The target, aminoglycoside 3'-phosphotransferase from Sphingomonas rubra: MIDADGAWLLMSALAGQTAYQCLADATSAVARGEVVDALARDLSALHALPAAECPLDSGAAVRLVQARARIDAGLVDEDDFGEARAGWDAEQVWDELTRLRPRDDDRVVTHGDYSLDNILMANGRVVGLIDLGRVGMADRYQDLAILADCLDEFDDDLRDRLFATYGIAEPDTDRLDFHLCLDEMF

The starting design, a 70-residue minibinder: GIVEVDLDNLEEFMEGFTPKQRHVVSRAAAIFRLYLKQHPDWRMFVELPEPDEDTDDENGGIRTMFLEKQ

Backbone model:
Amino acid sequence: MIDADGAWLLMSALAGQTAYQCLADATSAVARGEVVDALARDLSALHALPAAECPLDSGAAVRLVQARARIDAGLVDEDDFGEARAGWDAEQVWDELTRLRPRDDDRVVTHGDYSLDNILMANGRVVGLIDLGRVGMADRYQDLAILADCLDEFDDDLRDRLFATYGIAEPDTDRLDFHLCLDEMF
Amino acid sequence: GIVEVDLDNLEEFMEGFTPKQRHVVSRAAAIFRLYLKQHPDWRMFVELPEPDEDTDDENGGIRTMFLEKQ
Repeated sequence: MIDADGAWLLMSALAGQTAYQCLADATSAVARGEVVDALARDLSALHALPAAECPLDSGAAVRLVQARARIDAGLVDEDDFGEARAGWDAEQVWDELTRLRPRDDDRVVTHGDYSLDNILMANGRVVGLIDLGRVGMADRYQDLAILADCLDEFDDDLRDRLFATYGIAEPDTDRLDFHLCLDEMF
Repeated sequence: GIVEVDLDNLEEFMEGFTPKQRHVVSRAAAIFRLYLKQHPDWRMFVELPEPDEDTDDENGGIRTMFLEKQ
């Protein structure tokens, strides 16, 4: 039954595939590269949005205060740390954050959790963004680090392709690592 | 359930929301208002909790908010 309520429109749109499904289902490296190009273009467009009216600062300084509070309250789940930090405790990750902390950040509109499962695609294009609860003004590497990390499961060259298509000739690996370490604290 | 966010009548849309729900929805609306005006084939939705669900979390029980191209 076709229902004109928003529920039917949502069901129709959610029938699209996640970006993860698109990559997993792709049958060639060329097809996976095209998915990454679409993701990079969508993310670049998101980060180009005019930011003048966003009141929510999610930059590194704000996030580090939140991370410290979570450590002090015993809320960090050290058993869920990613492979690169497996076996670390929260204070070791905090020390790494301090070492890697960027001297500045560029503030753009970020999704805040731009993972392959939060992006819907159809016909080679992004058609939906899910989990908008972490949107805010932050360094573009907040989103780039999460997306790049998700791509590591697939072809080795997809990370490079992401940055080339997004428009970053020399990715800042310390900034990528900073944002991944920061994500471990939440 | 899932409902479309009424950006043109946002205060009316949020009548009956808890303070946390109002904060979460207003935040996303403020960020994407211009984008959605420039892209009329996209819309914003929120998945509100069922009436009997616990809403004492950081998002007031909102499961997700999303943008979707029509």

The site had two parts. The binder's second helix lay across a largely hydrophobic patch around target L46, L49, P50 and V135, while its third strand paired with the target backbone between V127 and L132.

All structures and binding outcomes here were computed, and none was measured. Each edit was made on the best design so far and compared with it, and only predicted improvements were carried forward.

## Round 1: R to W at position 27

Binder R27 lay against target L56 and hydrogen-bonded to the V135 backbone. The model's output for tryptophan was impaired binding. The binder took a different pose, with W27 against target P55, V109, V135 and M137. That packing apparently could not replace arginine's polar anchor.

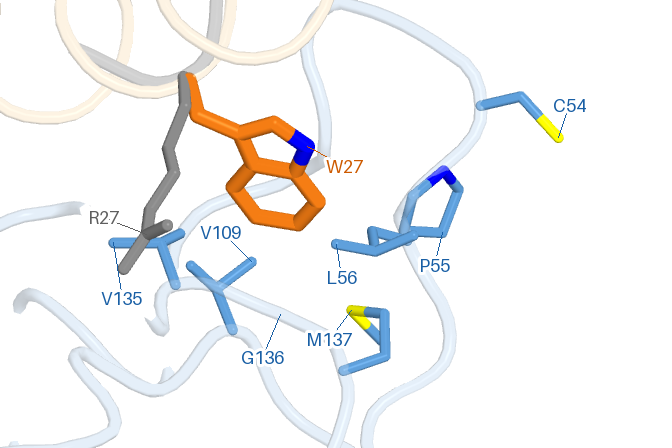
R (gray) to W (orange) at position 27, with the old binder laid onto the new pose and target P55, L56, V109 and V135 in blue. Dashes in these pictures mark polar contacts in a single prediction; the description keeps to bonds found in a majority of the models.

## Round 2: I to K at position 31

Binder I31 nestled among target C54, V109 and V135. With lysine included, the binder was expected to badly underperform the best design so far. No reliable pose emerged, probably because this hydrophobic spot could not accommodate a charge.

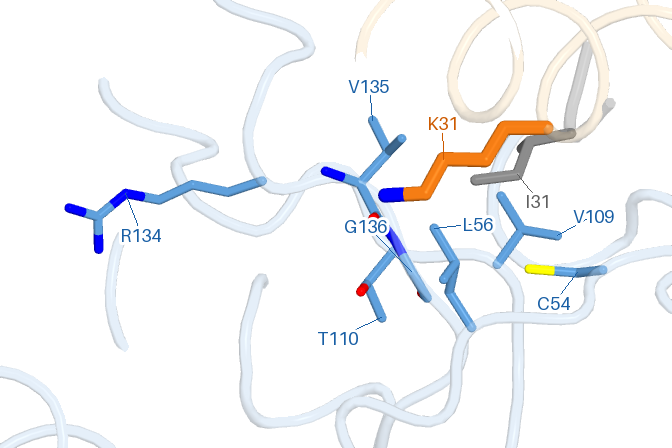
I to K at position 31, overlaid on the earlier pose near target C54, V109 and V135.

## Round 3: A to E at position 30

A30, on the binder's second helix, only grazed target E53. Our model estimated that glutamate boosted binding, and the edit was kept. E30 merely brushed target C54, and binder I31 lost touch with target V109, so the contacts did not explain the gain.

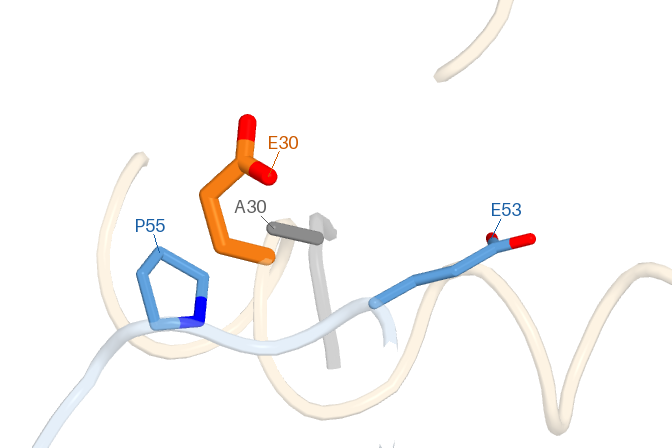
A to E at position 30, beside target E53 and P55.

## Round 4: E to L at position 68

E68, on the binder's third strand, now made only glancing contact with target A13, V127 and G128. On this prediction, leucine left binding about the same. L68 reached target M11, but that hydrophobic contact seemed to add little.

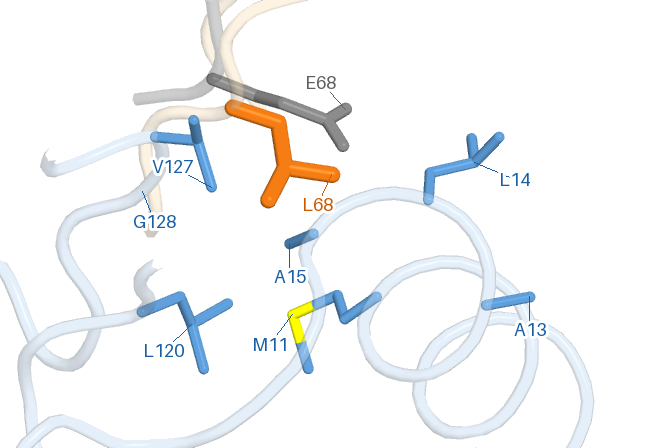
E to L at position 68, with target M11, A13, V127 and G128.

## Round 5: L to G at position 34

Binder L34 rested on target P50. When glycine replaced it, predicted binding went down. G34 held no lasting contact, although binder I31 regained target V109. Glycine removed packing and may also have loosened the helix.

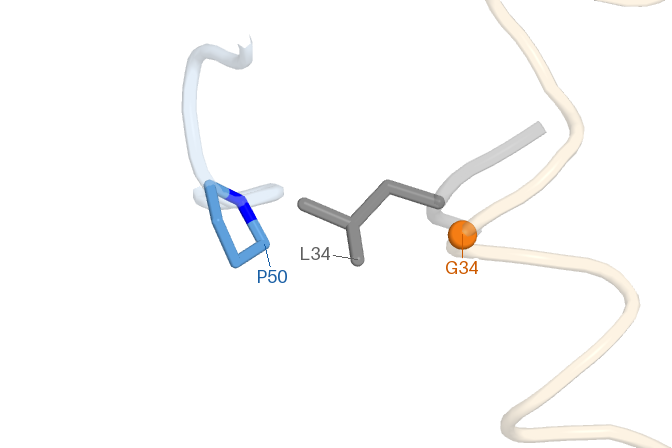
L to G at position 34, next to target P50.

## Round 6: M to P at position 65

Binder M65 paired its backbone with target D131 and L132 and leaned on the latter. Proline, applied here, yielded a far looser binder in the model. The binder could not be placed with confidence. Proline lacks an amide hydrogen and kinks strands, so it probably broke the pairing.

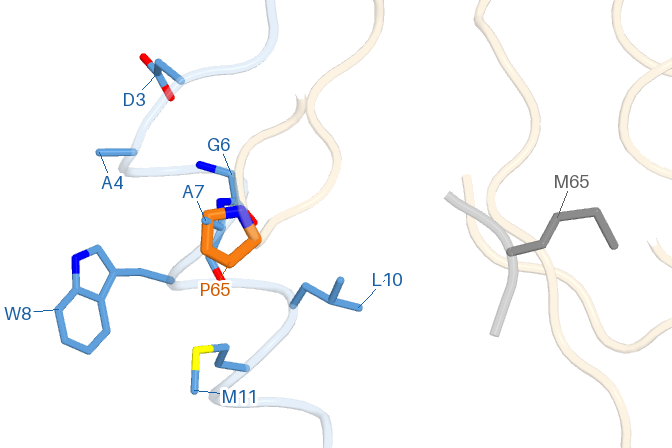
M to P at position 65, overlaid on the earlier pose with target A7, L10 and M11.

## Round 7: F to Y at position 66

Binder F66 sat against target L10 and I130. The model's output for tyrosine was essentially unaltered binding. Y66 kept both contacts and added target L14, suggesting that the ring did the work and the hydroxyl was tolerated.

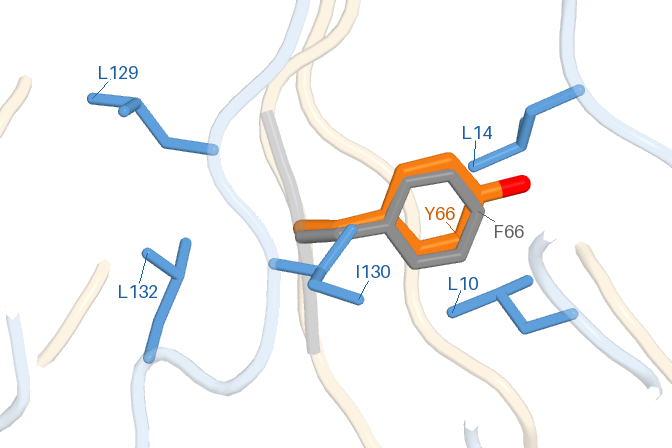
F to Y at position 66, among target L10, L14 and I130.

## Round 8: R to F at position 63

R63, on the binder's third strand, had no consistent partner on the target. With phenylalanine included, the binder was predicted to trail the best design so far. F63 found no partner either, and binder I31 regained target V109, leaving the decline unexplained.

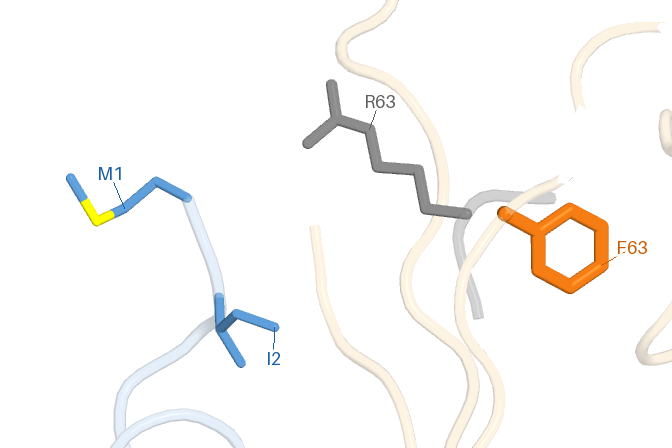
R to F at position 63, with target M1 and I2.

## Round 9: L to P at position 67

Binder L67 paired its backbone with target L129 and touched both L129 and L132. Our model estimated that proline diminished binding. The pose shifted, and P67 met target L14. Binder K37 gained a salt bridge to target E53, but binder F32 lost target L46 and V135. Interrupted strand pairing was the likely cause.

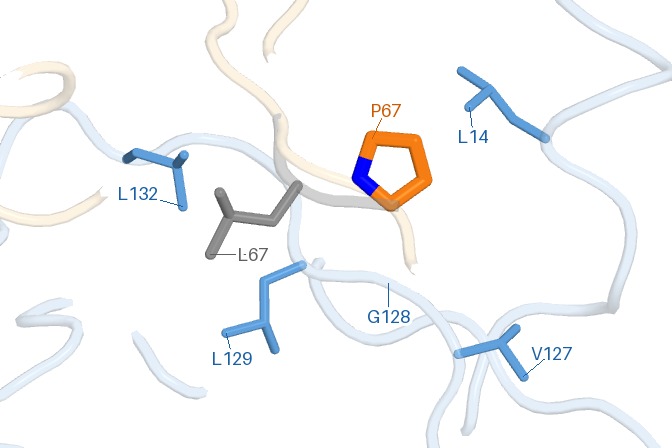
L to P at position 67, near target L14, L129 and L132.

## Round 10: L to Y at position 34

This edit put a larger residue where binder L34 met target P50. On this prediction, tyrosine made binding weaker. Y34 lay against target E53 instead. Together with the glycine result, this suggested that leucine's fit against P50 mattered in this pose.

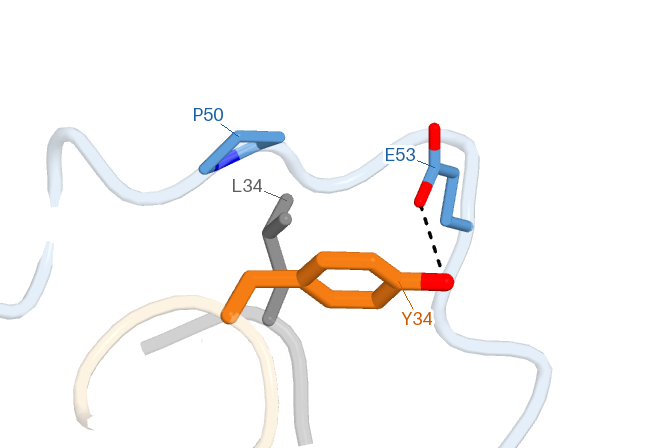
L to Y at position 34, beside target P50 and E53.

## Round 11: Y to F at position 35

Y35, on the binder's second helix, touched target L49. When phenylalanine replaced it, predicted binding went up, and the edit joined E30 in the design. F35 kept that contact, and binder F32 also settled against target L49. Shedding the hydroxyl probably suited this greasy patch.

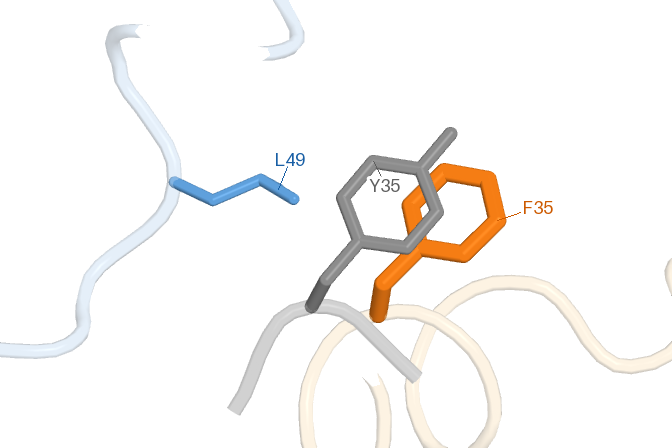
Y to F at position 35, next to target L49.

## Round 12: W to Y at position 42

W42, on the binder's second strand, covered target V127 and G128. Tyrosine, applied here, yielded much looser predicted binding. Y42 only skimmed target V126, and binder K69 lost target V127. The smaller ring likely could not span the same surface.

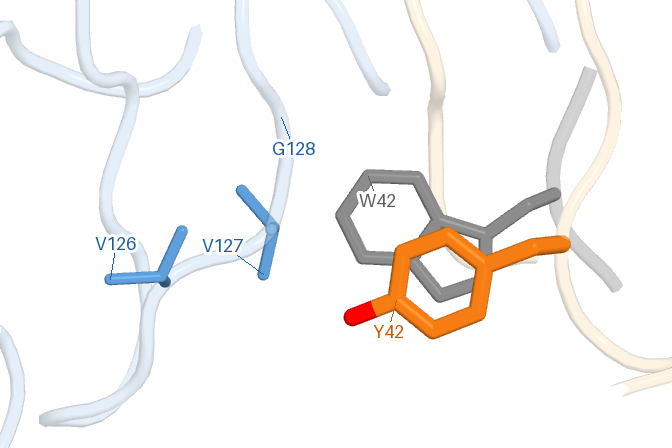
W to Y at position 42, with target V126, V127 and G128.

## Round 13: M to D at position 65

Binder M65 still paired with target D131 and L132. The model's output for aspartate was impaired binding. In a different pose, D65 formed a salt bridge with target R134 and a backbone hydrogen bond to target Q66. Like proline, aspartate is a poor strand former, and the new bonds apparently did not repay the lost pairing.

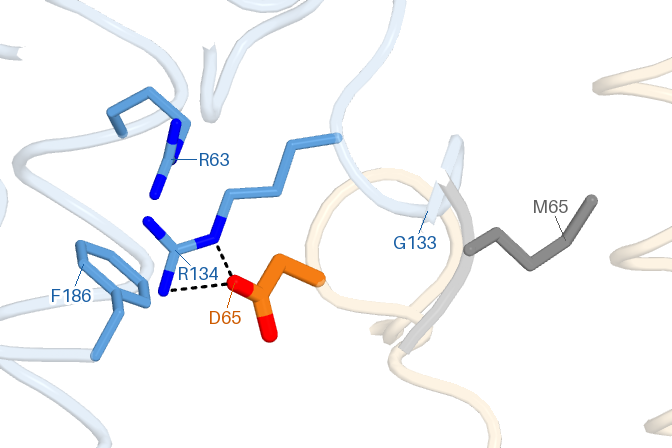
M to D at position 65, with the old binder laid onto the new pose near target G133, R134 and F186.

## Round 14: T to G at position 64

Binder T64 hydrogen-bonded to the backbone of target D131. With glycine included, the binder was expected to fall far behind the best design so far. G64 kept no stable contact. Losing a beta-branched side chain, a shape that favors strands, may have left this segment too flexible.

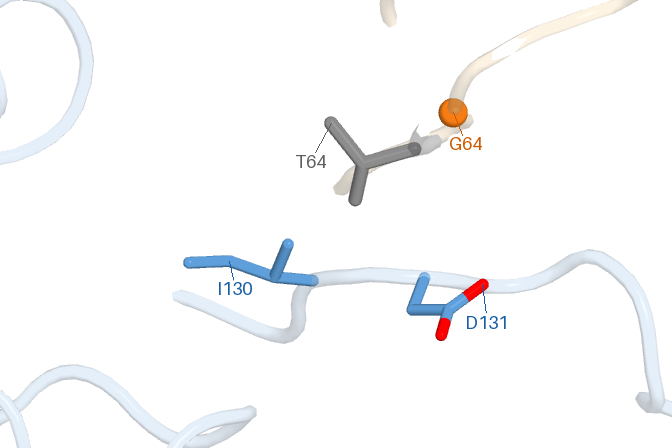
T to G at position 64, beside target I130 and D131.

## Round 15: E to K at position 4

E4, on the binder's first strand, did not consistently touch the target. Our model estimated that lysine hardly changed binding. K4 was equally unengaged, which probably explained why reversing the charge mattered so little.

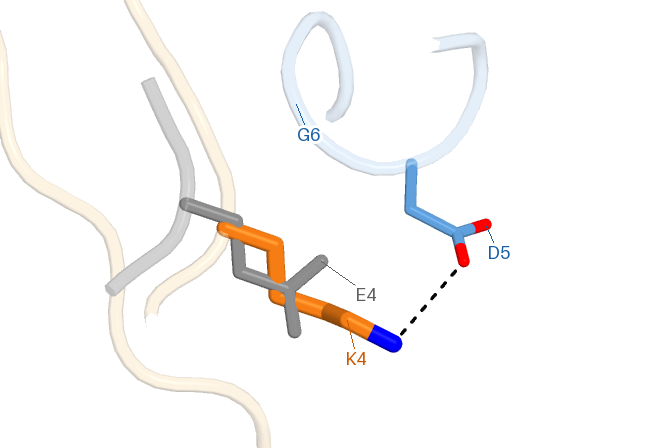
E to K at position 4, with target D5 and G6.

## Round 16: I to T at position 2

Binder I2 had touched target L10 at the start but by now had no regular contact. On this prediction, threonine made binding no different to speak of. T2 also stayed free of steady contacts, suggesting a peripheral position.

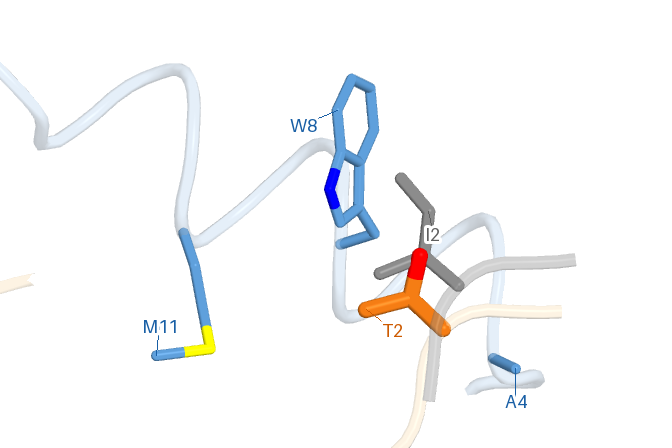
I to T at position 2, with target A4, W8 and M11.

## Round 17: T to V at position 64

This edit swapped a hydroxyl for a methyl group where binder T64 bonded to target D131. When valine went in, predicted binding rose sharply, and the edit was kept.

The pose shifted, and the strand appeared to slide by one residue. V64 packed against target L132 and took over the backbone pairing with D131 and L132 from binder M65. Binder R27 gained hydrogen bonds to the backbone of target L56 and D57, and binder E30 reached target L56, though binder F32 lost target L46 and L49. Unlike glycine, valine kept the beta branch, and it probably suited the neighboring leucine better than threonine would.

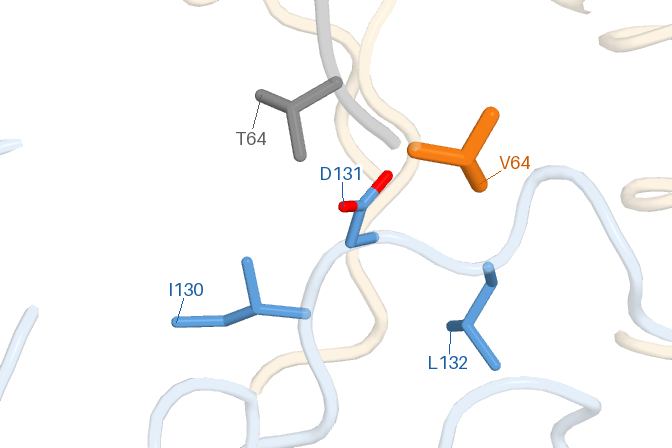
T to V at position 64, with target I130, D131 and L132.

## Round 18: F to W at position 66

In the new alignment, binder F66 paired with the backbone of target L129 and packed against L129 and L132. Tryptophan, applied here, yielded a far looser binder in the model. The pose shifted, W66 faced target L14 and I130, and binder R27 lost its new hydrogen bonds. The bigger ring probably did not fit this spot, whereas tyrosine had been tolerated in the earlier surroundings.

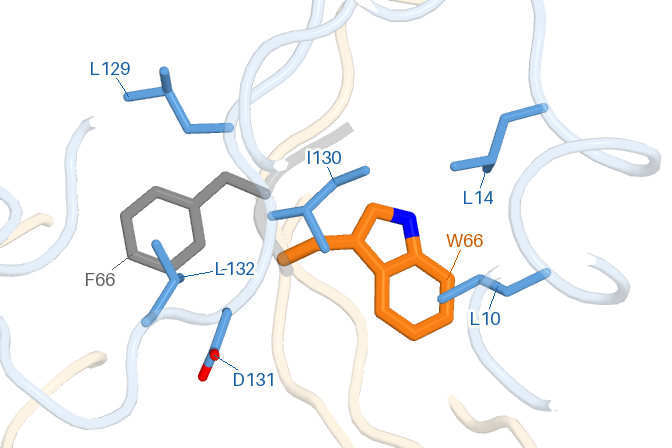
F to W at position 66, among target L14, L129, I130 and L132.

## The final design

The best design overall carried A to E at position 30, Y to F at position 35 and T to V at position 64. It was predicted to bind far better than the start, with a confidently modelled interface.

Its sequence: GIVEVDLDNLEEFMEGFTPKQRHVVSRAAEIFRLFLKQHPDWRMFVELPEPDEDTDDENGGIRVMFLEKQ

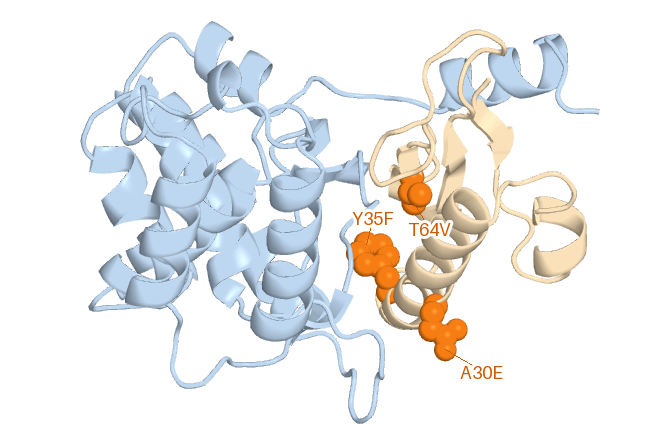
The final complex, with the target pale blue, the binder pale orange and the changed side chains as orange spheres.

## What this target wants

The predictions favored a binder strand paired along target V127 to L132. In the final design, binder V64, F66 and E68 supplied the backbone bonds, and E68 added a salt bridge to target R125. Position 64 did best with a hydrophobic, beta-branched side chain, and position 66 with phenylalanine over tryptophan. Nearby, position 42 preferred tryptophan's broad ring.

On the binder's helix, the predictions favored arginine at 27 for bonding to the target backbone, along with hydrophobic I31, L34 and F35. Glutamate at 30 and arginine at 63 were also preferred, for reasons their rounds left unclear.

The model disfavored proline or aspartate where they disrupted the paired strand, glycine at 34 or 64, lysine at 31, and aromatic replacements at 27 or 34.